# Shaping an antibody against a thioredoxin-like protein

Let's begin with the surface our antibody covers. On the target, a thioredoxin-like fold domain-containing protein from Rhodobacterales, it takes in a helical stretch bearing hydrophobic side chains and glutamates, along with neighbouring loops.

Here is the target: MRILLKSLTFFTLALFLSSNFLNAADKFNLIYVEQQGCIYCEIWDEELSAIYPKTDEGNFAPLVRVDISEYEEKIEFVNPVVFTPTFILTKNLREIARIEGYIGDDLFWGMLEVVLKRETNFDEDLIKVNE

And here is the starting antibody Fv: VH: DVQLQESGPSLVKPSQTLSLTCSVTGDSKKVTGASWIRKFPGNRLEYMGYVLRSGKTYYNPSLKSRISITRDTSKNQYYLDLNSVTTEDTATYYCANPFFEYWGQGTLVTVSA VL: DIVLTQSPATLSVTPGNSVSLSCRASQSVNKFLHWYQQKSHESPRLLIKYATILESGIPSRFRGRGRGTRFRLSINSVETEDFGMYFCQQMANNTITFGGGTKLEIK

Folding the sequences together gives this model.
Amino acid sequence: MRILLKSLTFFTLALFLSSNFLNAADKFNLIYVEQQGCIYCEIWDEELSAIYPKTDEGNFAPLVRVDISEYEEKIEFVNPVVFTPTFILTKNLREIARIEGYIGDDLFWGMLEVVLKRETNFDEDLIKVNE
Amino acid sequence: DVQLQESGPSLVKPSQTLSLTCSVTGDSKKVTGASWIRKFPGNRLEYMGYVLRSGKTYYNPSLKSRISITRDTSKNQYYLDLNSVTTEDTATYYCANPFFEYWGQGTLVTVSA
Amino acid sequence: DIVLTQSPATLSVTPGNSVSLSCRASQSVNKFLHWYQQKSHESPRLLIKYATILESGIPSRFRGRGRGTRFRLSINSVETEDFGMYFCQQMANNTITFGGGTKLEIK
Repeated sequence: MRILLKSLTFFTLALFLSSNFLNAADKFNLIYVEQQGCIYCEIWDEELSAIYPKTDEGNFAPLVRVDISEYEEKIEFVNPVVFTPTFILTKNLREIARIEGYIGDDLFWGMLEVVLKRETNFDEDLIKVNE
Repeated sequence: DVQLQESGPSLVKPSQTLSLTCSVTGDSKKVTGASWIRKFPGNRLEYMGYVLRSGKTYYNPSLKSRISITRDTSKNQYYLDLNSVTTEDTATYYCANPFFEYWGQGTLVTVSA
Repeated sequence: DIVLTQSPATLSVTPGNSVSLSCRASQSVNKFLHWYQQKSHESPRLLIKYATILESGIPSRFRGRGRGTRFRLSINSVETEDFGMYFCQQMANNTITFGGGTKLEIK
């Protein structure tokens, strides 16, 4: 019975697992920072806004729209947003990655997949994303 | 596989309206709008504006009093109208998708009496 | 308006040598700068997007650098097919503009 050695590692693992379990209900969002008159915001809206919520990526990280002139006090950005569109991947309302600008759907989806794979468990749970 | 092609007159008289058509063939659903760009003698490029399939437009402020860009989504065609042309509007006119990944071959339009 | 100034206006080079073309923006465009090649009697061809990302099908001898207001296009070991016009274009926020171009010609 390895209880004593494992009980110390269980306390550190329990604290680690409790921290991970508190993060097990992690909420991911894609914050779409836009402004009126933004040419490439209008093009993204035309091309992808109706599609995004129907994708695995969109179900995993639902879109939240924010005007660049209006701060969301609950969202922690790493740096100020100075261009639109800018897409901020958040975990529990904290920025973990960003995609600045939009120059076509192939680049958008490619960059989004890179940040999701690198920063989240999205790639490991693709089948489970649909519920 | 997307192809764009410009069509219209090669000669227009001063004060008339220059009207061009951009026809999209192939995988036309990948083309969500059209931009118009012109190249002057001397190799200067000027972005003129766009129209999206929704009908939303953007016009270069330098042209906004004279330009209209429209579309017919059922024909996969996009149209440029430039009013009150002068000889300074002589250029090769290109259409492209909004991100400039696909370009037409261009059409030379000469404005001359 | 954002003005893009390309230099030099003309660049003469012997094939096999390397060159660097400059594009300077009057205000920051971050990384939203793109490069095009246009050969005689052809349409413009996208080379580099987002200042540094090589478009599919473009030879690896082309390389883009820069951010903010200063950008460069490098061509290592220029080939005879590379001669022609090169344009930078910015797509930051509310404007789309082109630079005046650099003509790359045989020395």

Numbering runs sequentially along each chain, without an antibody scheme. Binder residues carry VH or VL, and unprefixed residues belong to the target. Everything we say about binding comes from computed structures, and nothing has been measured. Each design is made from the best so far, the incumbent, and compared with it.

## 1. VH K56→R and VL S28→A

This design scores below the start. VH K56, in CDR-H2, forms a salt bridge with E42, while VL S28, in CDR-L1, only grazes F83. Arginine keeps the charge, but the variant cannot be placed reliably, and we cannot tell which swap is responsible.

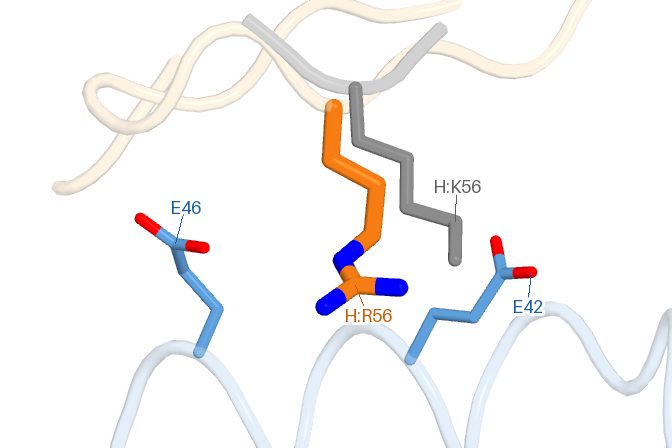
VH K56→R is overlaid on the earlier pose near E42 and E46, with the old side chain gray, the new one orange and target residues blue. In every panel, a dashed line is a polar contact in that particular model; the text follows the consensus of the predictions, so the two can differ.

## 2. VH P98→Y

The modelled interface deteriorates. VH P98, in CDR-H3, rests against I43. Tyrosine may crowd that spot or alter a loop that proline restrains, though the new pose is too uncertain to say.

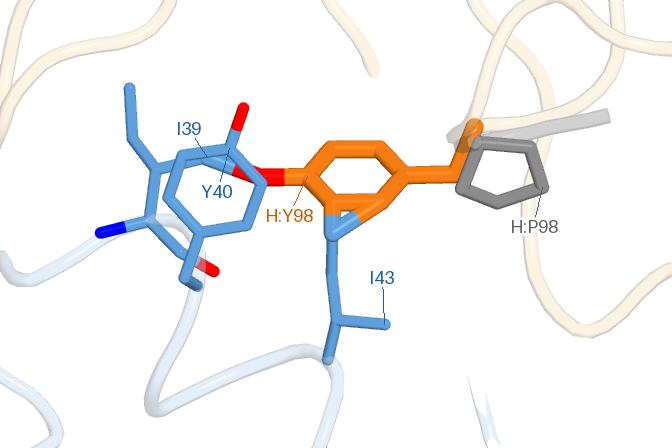
VH P98→Y is shown with I39, Y40 and I43.

## 3. VL N93→A and VL I96→D

Together these are predicted to bind worse. In CDR-L3, VL N93 touches F83 and hydrogen-bonds to T84, and VL I96 leans on Y40. Alanine has no polar side chain, and aspartate brings charge to a hydrophobic contact. Either could hurt, and no dependable pose emerges.

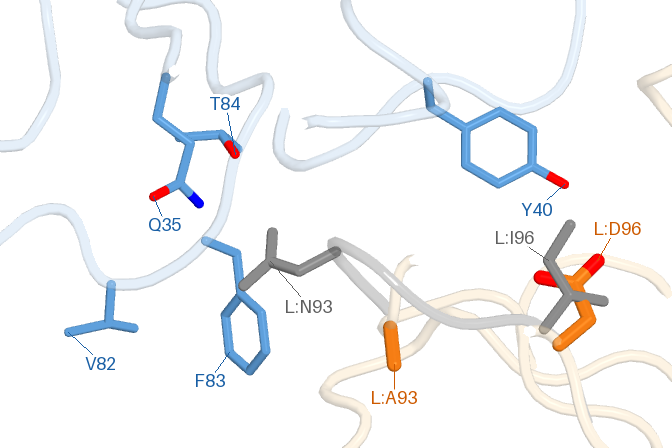
VL N93→A and VL I96→D are overlaid on the earlier pose near Y40, F83 and T84.

## 4. VH S54→I

Here we have a predicted loss. VH S54, in CDR-H2, hydrogen-bonds to E46 through both backbone and side chain. The variant's placement is uncertain, but trading a hydroxyl for a hydrocarbon plausibly leaves that carboxylate less well satisfied.

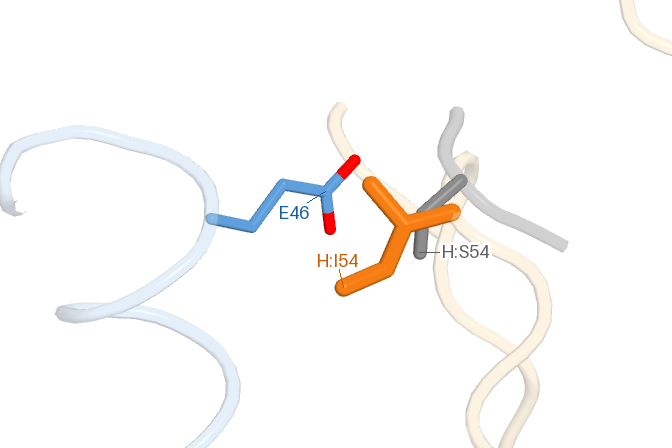
VH S54→I appears beside E46.

## 5. VL F32→Y and VL T95→V

The pair is inferior by the score. VL F32, in CDR-L1, lies against F83, E100 and G101, and VL T95, in CDR-L3, just brushes I39. One swap adds a hydroxyl and the other removes one. Without a trustworthy pose, the cause stays open.

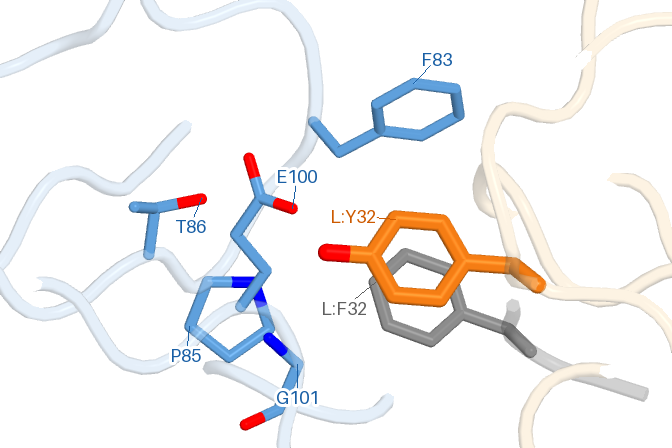
VL F32→Y is drawn with F83, E100 and G101.

## 6. VH L52→E and VL Y50→F

This design also falls below the incumbent. VH L52, in CDR-H2, spans E42, I43 and E46, while VL Y50, in CDR-L2, covers G101, I103 and L107. Glutamate between two glutamates invites repulsion, but the pose is unresolved and the lost tyrosine hydroxyl could also matter.

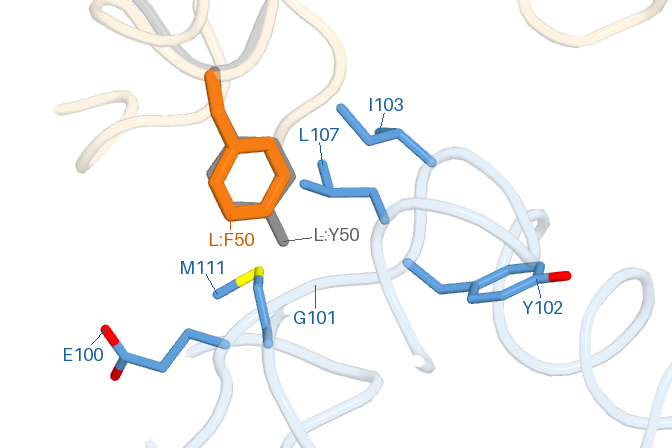
VL Y50→F is shown near G101, I103 and L107.

## 7. VH F99→Q

The score is essentially unchanged. VH F99, in CDR-H3, nestles among Y40, I43, Y102, I103 and G104. Glutamine gives up those contacts and hydrogen-bonds to E47, while VH K56 loses its packing against E42. The new bond may offset the losses. We still keep the starting design.

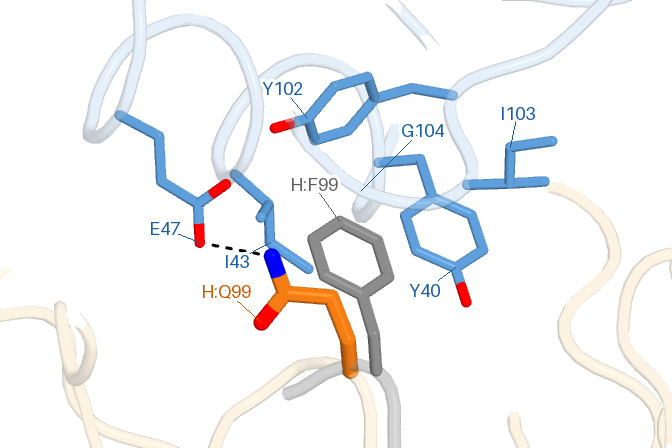
VH F99→Q sits among Y40, I43, E47, Y102, I103 and G104.

## 8. VL Y50→N

The modelled interface improves, and this becomes the incumbent. Where tyrosine reaches G101, I103 and L107, asparagine retains only I103, and VH K56 again loses its packing against E42. Fewer contacts hardly explain a gain. Perhaps a smaller side chain lets the surfaces settle together more easily.

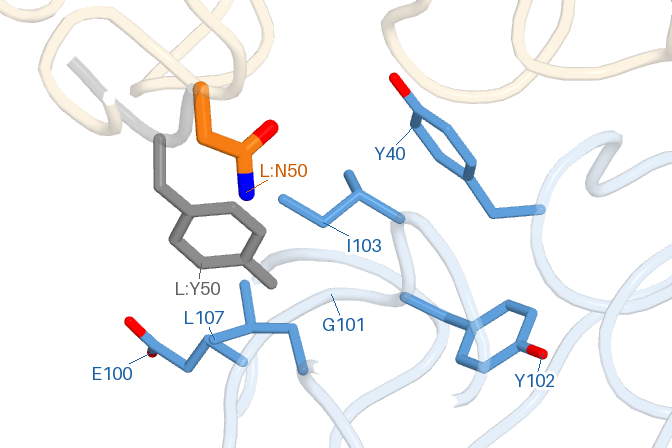
VL Y50→N is drawn with G101, I103 and L107.

## 9. VL F32→K

The predicted loss is large. In the incumbent, the VL F32 ring contacts F83 and G101, and with lysine the complex has no reliable arrangement. Although E100 is nearby, a flexible, charged chain seems a poor substitute for that flat hydrophobic face.

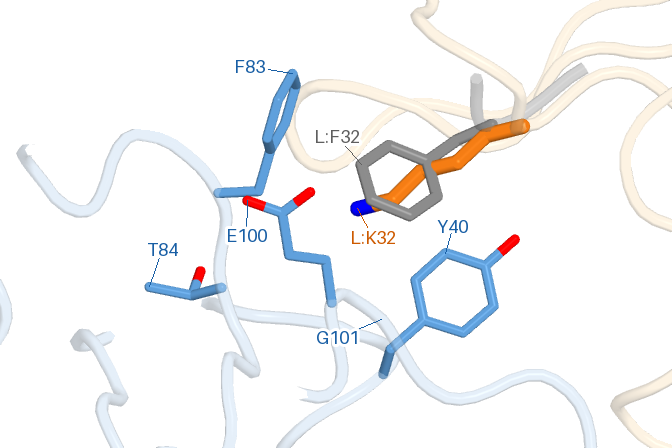
VL F32→K appears near F83, E100 and G101.

## 10. VL S28→N and VL I53→Y

These score about level with the incumbent, which stays. VL S28 now has no consistent contact, and asparagine only skims F83. In CDR-L2, VL I53 lightly touches I103 and L107, whereas tyrosine settles against L107. Both positions look peripheral, which may explain the indifference.

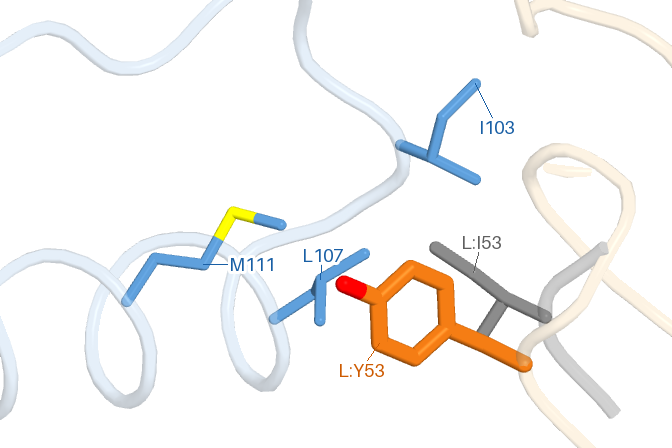
VL I53→Y is shown with I103, L107 and M111.

## 11. VH F99→H

This design is far superior by the score and takes over as incumbent. Histidine keeps phenylalanine's contacts with Y40, Y102, I103 and G104, loses I43, and adds a hydrogen bond to E47. Elsewhere, the VH P98 backbone bonds to Y40, VL N30 bonds to E100, and VL A92 meets F83.

Think back to glutamine, which reaches E47 but forfeits the packing. Histidine probably gains because it offers a ring and a hydrogen-bonding group at once.

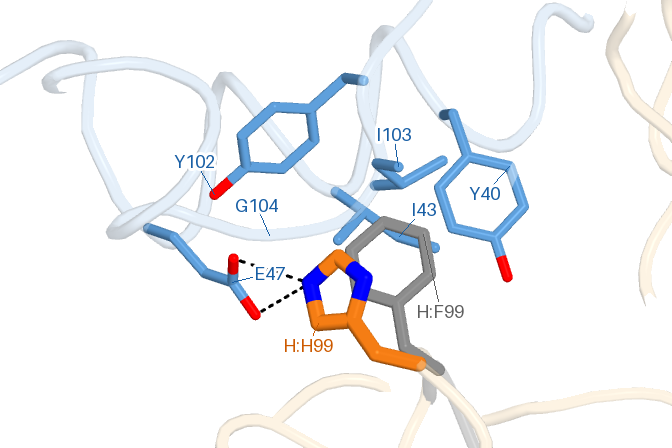
VH F99→H is surrounded by Y40, I43, E47, Y102, I103 and G104.

## 12. VL N93→S

Predicted binding hardly moves. Asparagine's contact with F83 gives way to a backbone-to-backbone hydrogen bond between serine and I39, apparently an even trade. The incumbent keeps its asparagine.

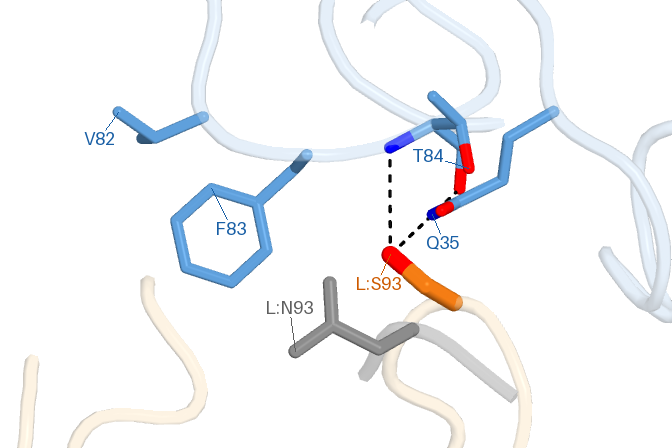
VL N93→S is drawn near V82, F83 and T84.

## 13. VH Y50→N and VL M91→I

The pair scores above the incumbent, and we carry both swaps forward. VH Y50, in CDR-H2, presses against I39, while asparagine only grazes I39 and I43. At VL 91, in CDR-L3, isoleucine contacts Y40 just as methionine does. These contacts don't account for the gain, and neither swap can claim it alone.

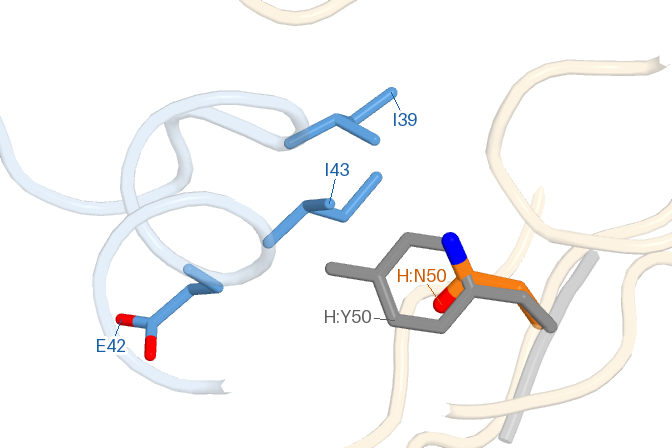
VH Y50→N is shown with I39, E42 and I43.

## 14. VL I96→A

This one is predicted to bind worse. VL I96 now sits against I39, and alanine makes no lasting target contact. The methyl group is probably too short to preserve that hydrophobic packing.

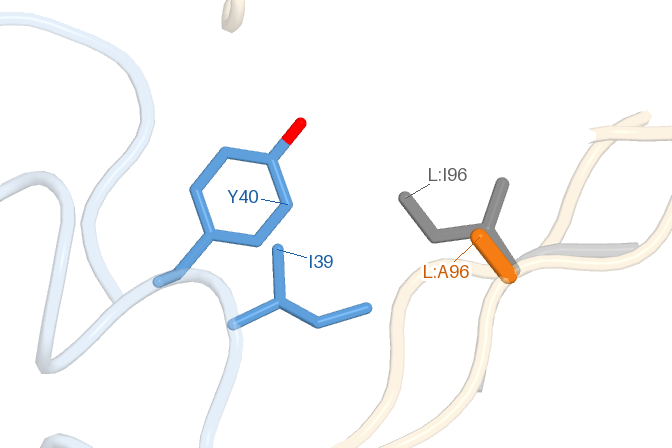
VL I96→A appears beside I39 and Y40.

## 15. VH Y58→R

We get roughly a tie, so the incumbent holds. VH Y58, in CDR-H2, contacts I39. Arginine keeps that, reaches G37 and forms a salt bridge with E42, and VL N94 gains a hydrogen bond to the Q36 backbone. The extra contacts bring no predicted benefit, perhaps because pairing charges means displacing their water.

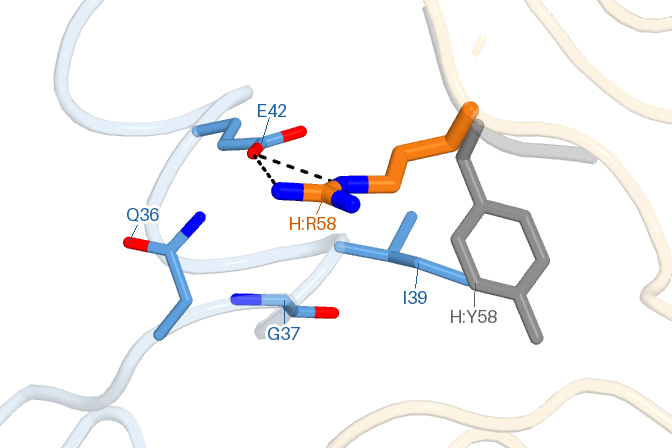
VH Y58→R is drawn with Q36, G37, I39 and E42.

## 16. VH L52→Y and VH Y58→F

The modelled interface deteriorates sharply. Tyrosine at VH 52 retains leucine's contacts with E42, I43 and E46 and adds a hydrogen bond to the I39 backbone. Phenylalanine at VH 58 still meets I39, but VH H99 loses G104. Added bulk might disturb the fit, though the contacts explain little and the swaps cannot be separated.

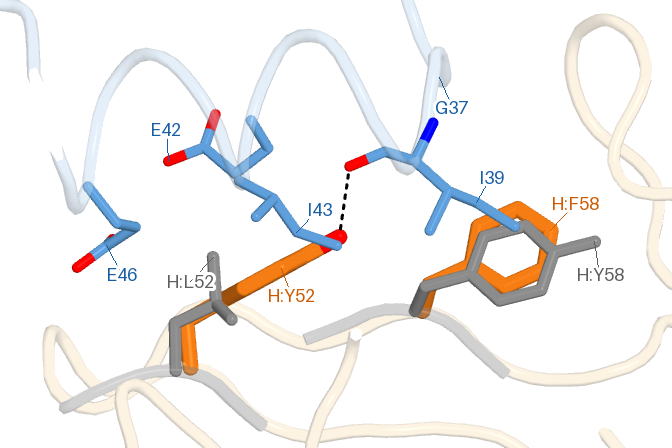
VH L52→Y and VH Y58→F are shown near I39, E42, I43 and E46.

## 17. VH L52→I

Isoleucine is inferior by the score. It keeps E42 and E46 but misses I43. VL N94 picks up C38, while VL K49 loses I103 and VL N93 loses its bond to the T84 backbone. The two side chains are isomers, so the position of the branch seems to matter.

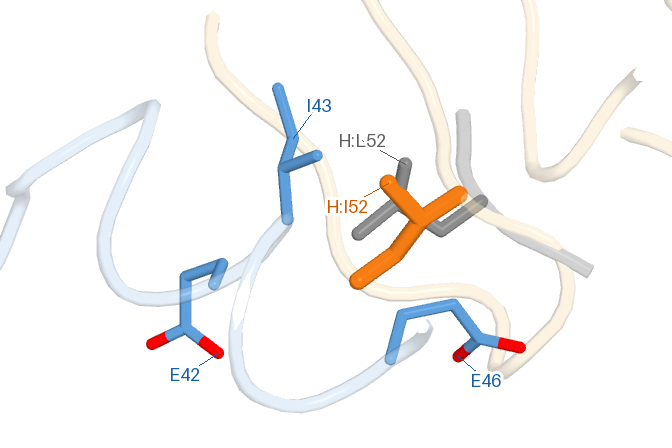
VH L52→I appears with E42, I43 and E46.

## What this target wants

The best design overall is design 13, carrying VH Y50→N, VH F99→H, VL Y50→N and VL M91→I. It scores far above the start, and its interface is predicted with confidence.

Here is its sequence: VH: DVQLQESGPSLVKPSQTLSLTCSVTGDSKKVTGASWIRKFPGNRLEYMGNVLRSGKTYYNPSLKSRISITRDTSKNQYYLDLNSVTTEDTATYYCANPHFEYWGQGTLVTVSA VL: DIVLTQSPATLSVTPGNSVSLSCRASQSVNKFLHWYQQKSHESPRLLIKNATILESGIPSRFRGRGRGTRFRLSINSVETEDFGMYFCQQIANNTITFGGGTKLEIK

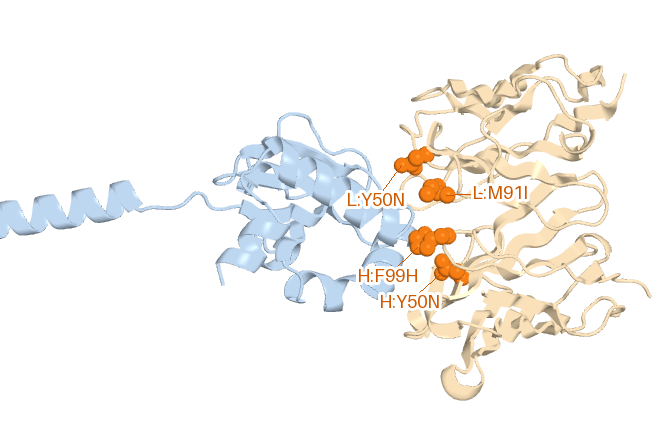
The whole final complex shows the target in pale blue, the binder in pale orange and side chains that differ from the start as orange spheres.

Along the acidic helix, the predictions favor hydrogen-bonding partners beside well-fitted hydrophobic groups. The clearest case is histidine at VH 99, bonding to E47 while lying against Y40 and the Y102 to G104 stretch. They also favor keeping leucine at VH 52 over I43, serine at VH 54 for E46, and proline at VH 98. VH T32 and VH K56 supply further partners for E47 and E42.

On the light chain, the predictions favor phenylalanine at VL 32 against F83, isoleucine at VL 96 against I39, and the smaller asparagine at VL 50 beside I103. Asparagine at VH 50 and isoleucine at VL 91 are supported only as a pair. VH 58 and VL 93 each tolerate an alternative, as do VL 28 and VL 53 together.

The predictions argue against lysine at VL 32, alanine at VL 96, bulky replacements at VH 54 or VH 98, and reshaping VH 52. And be wary of judging a swap by its added contacts: on this surface, more contact often brings no predicted gain.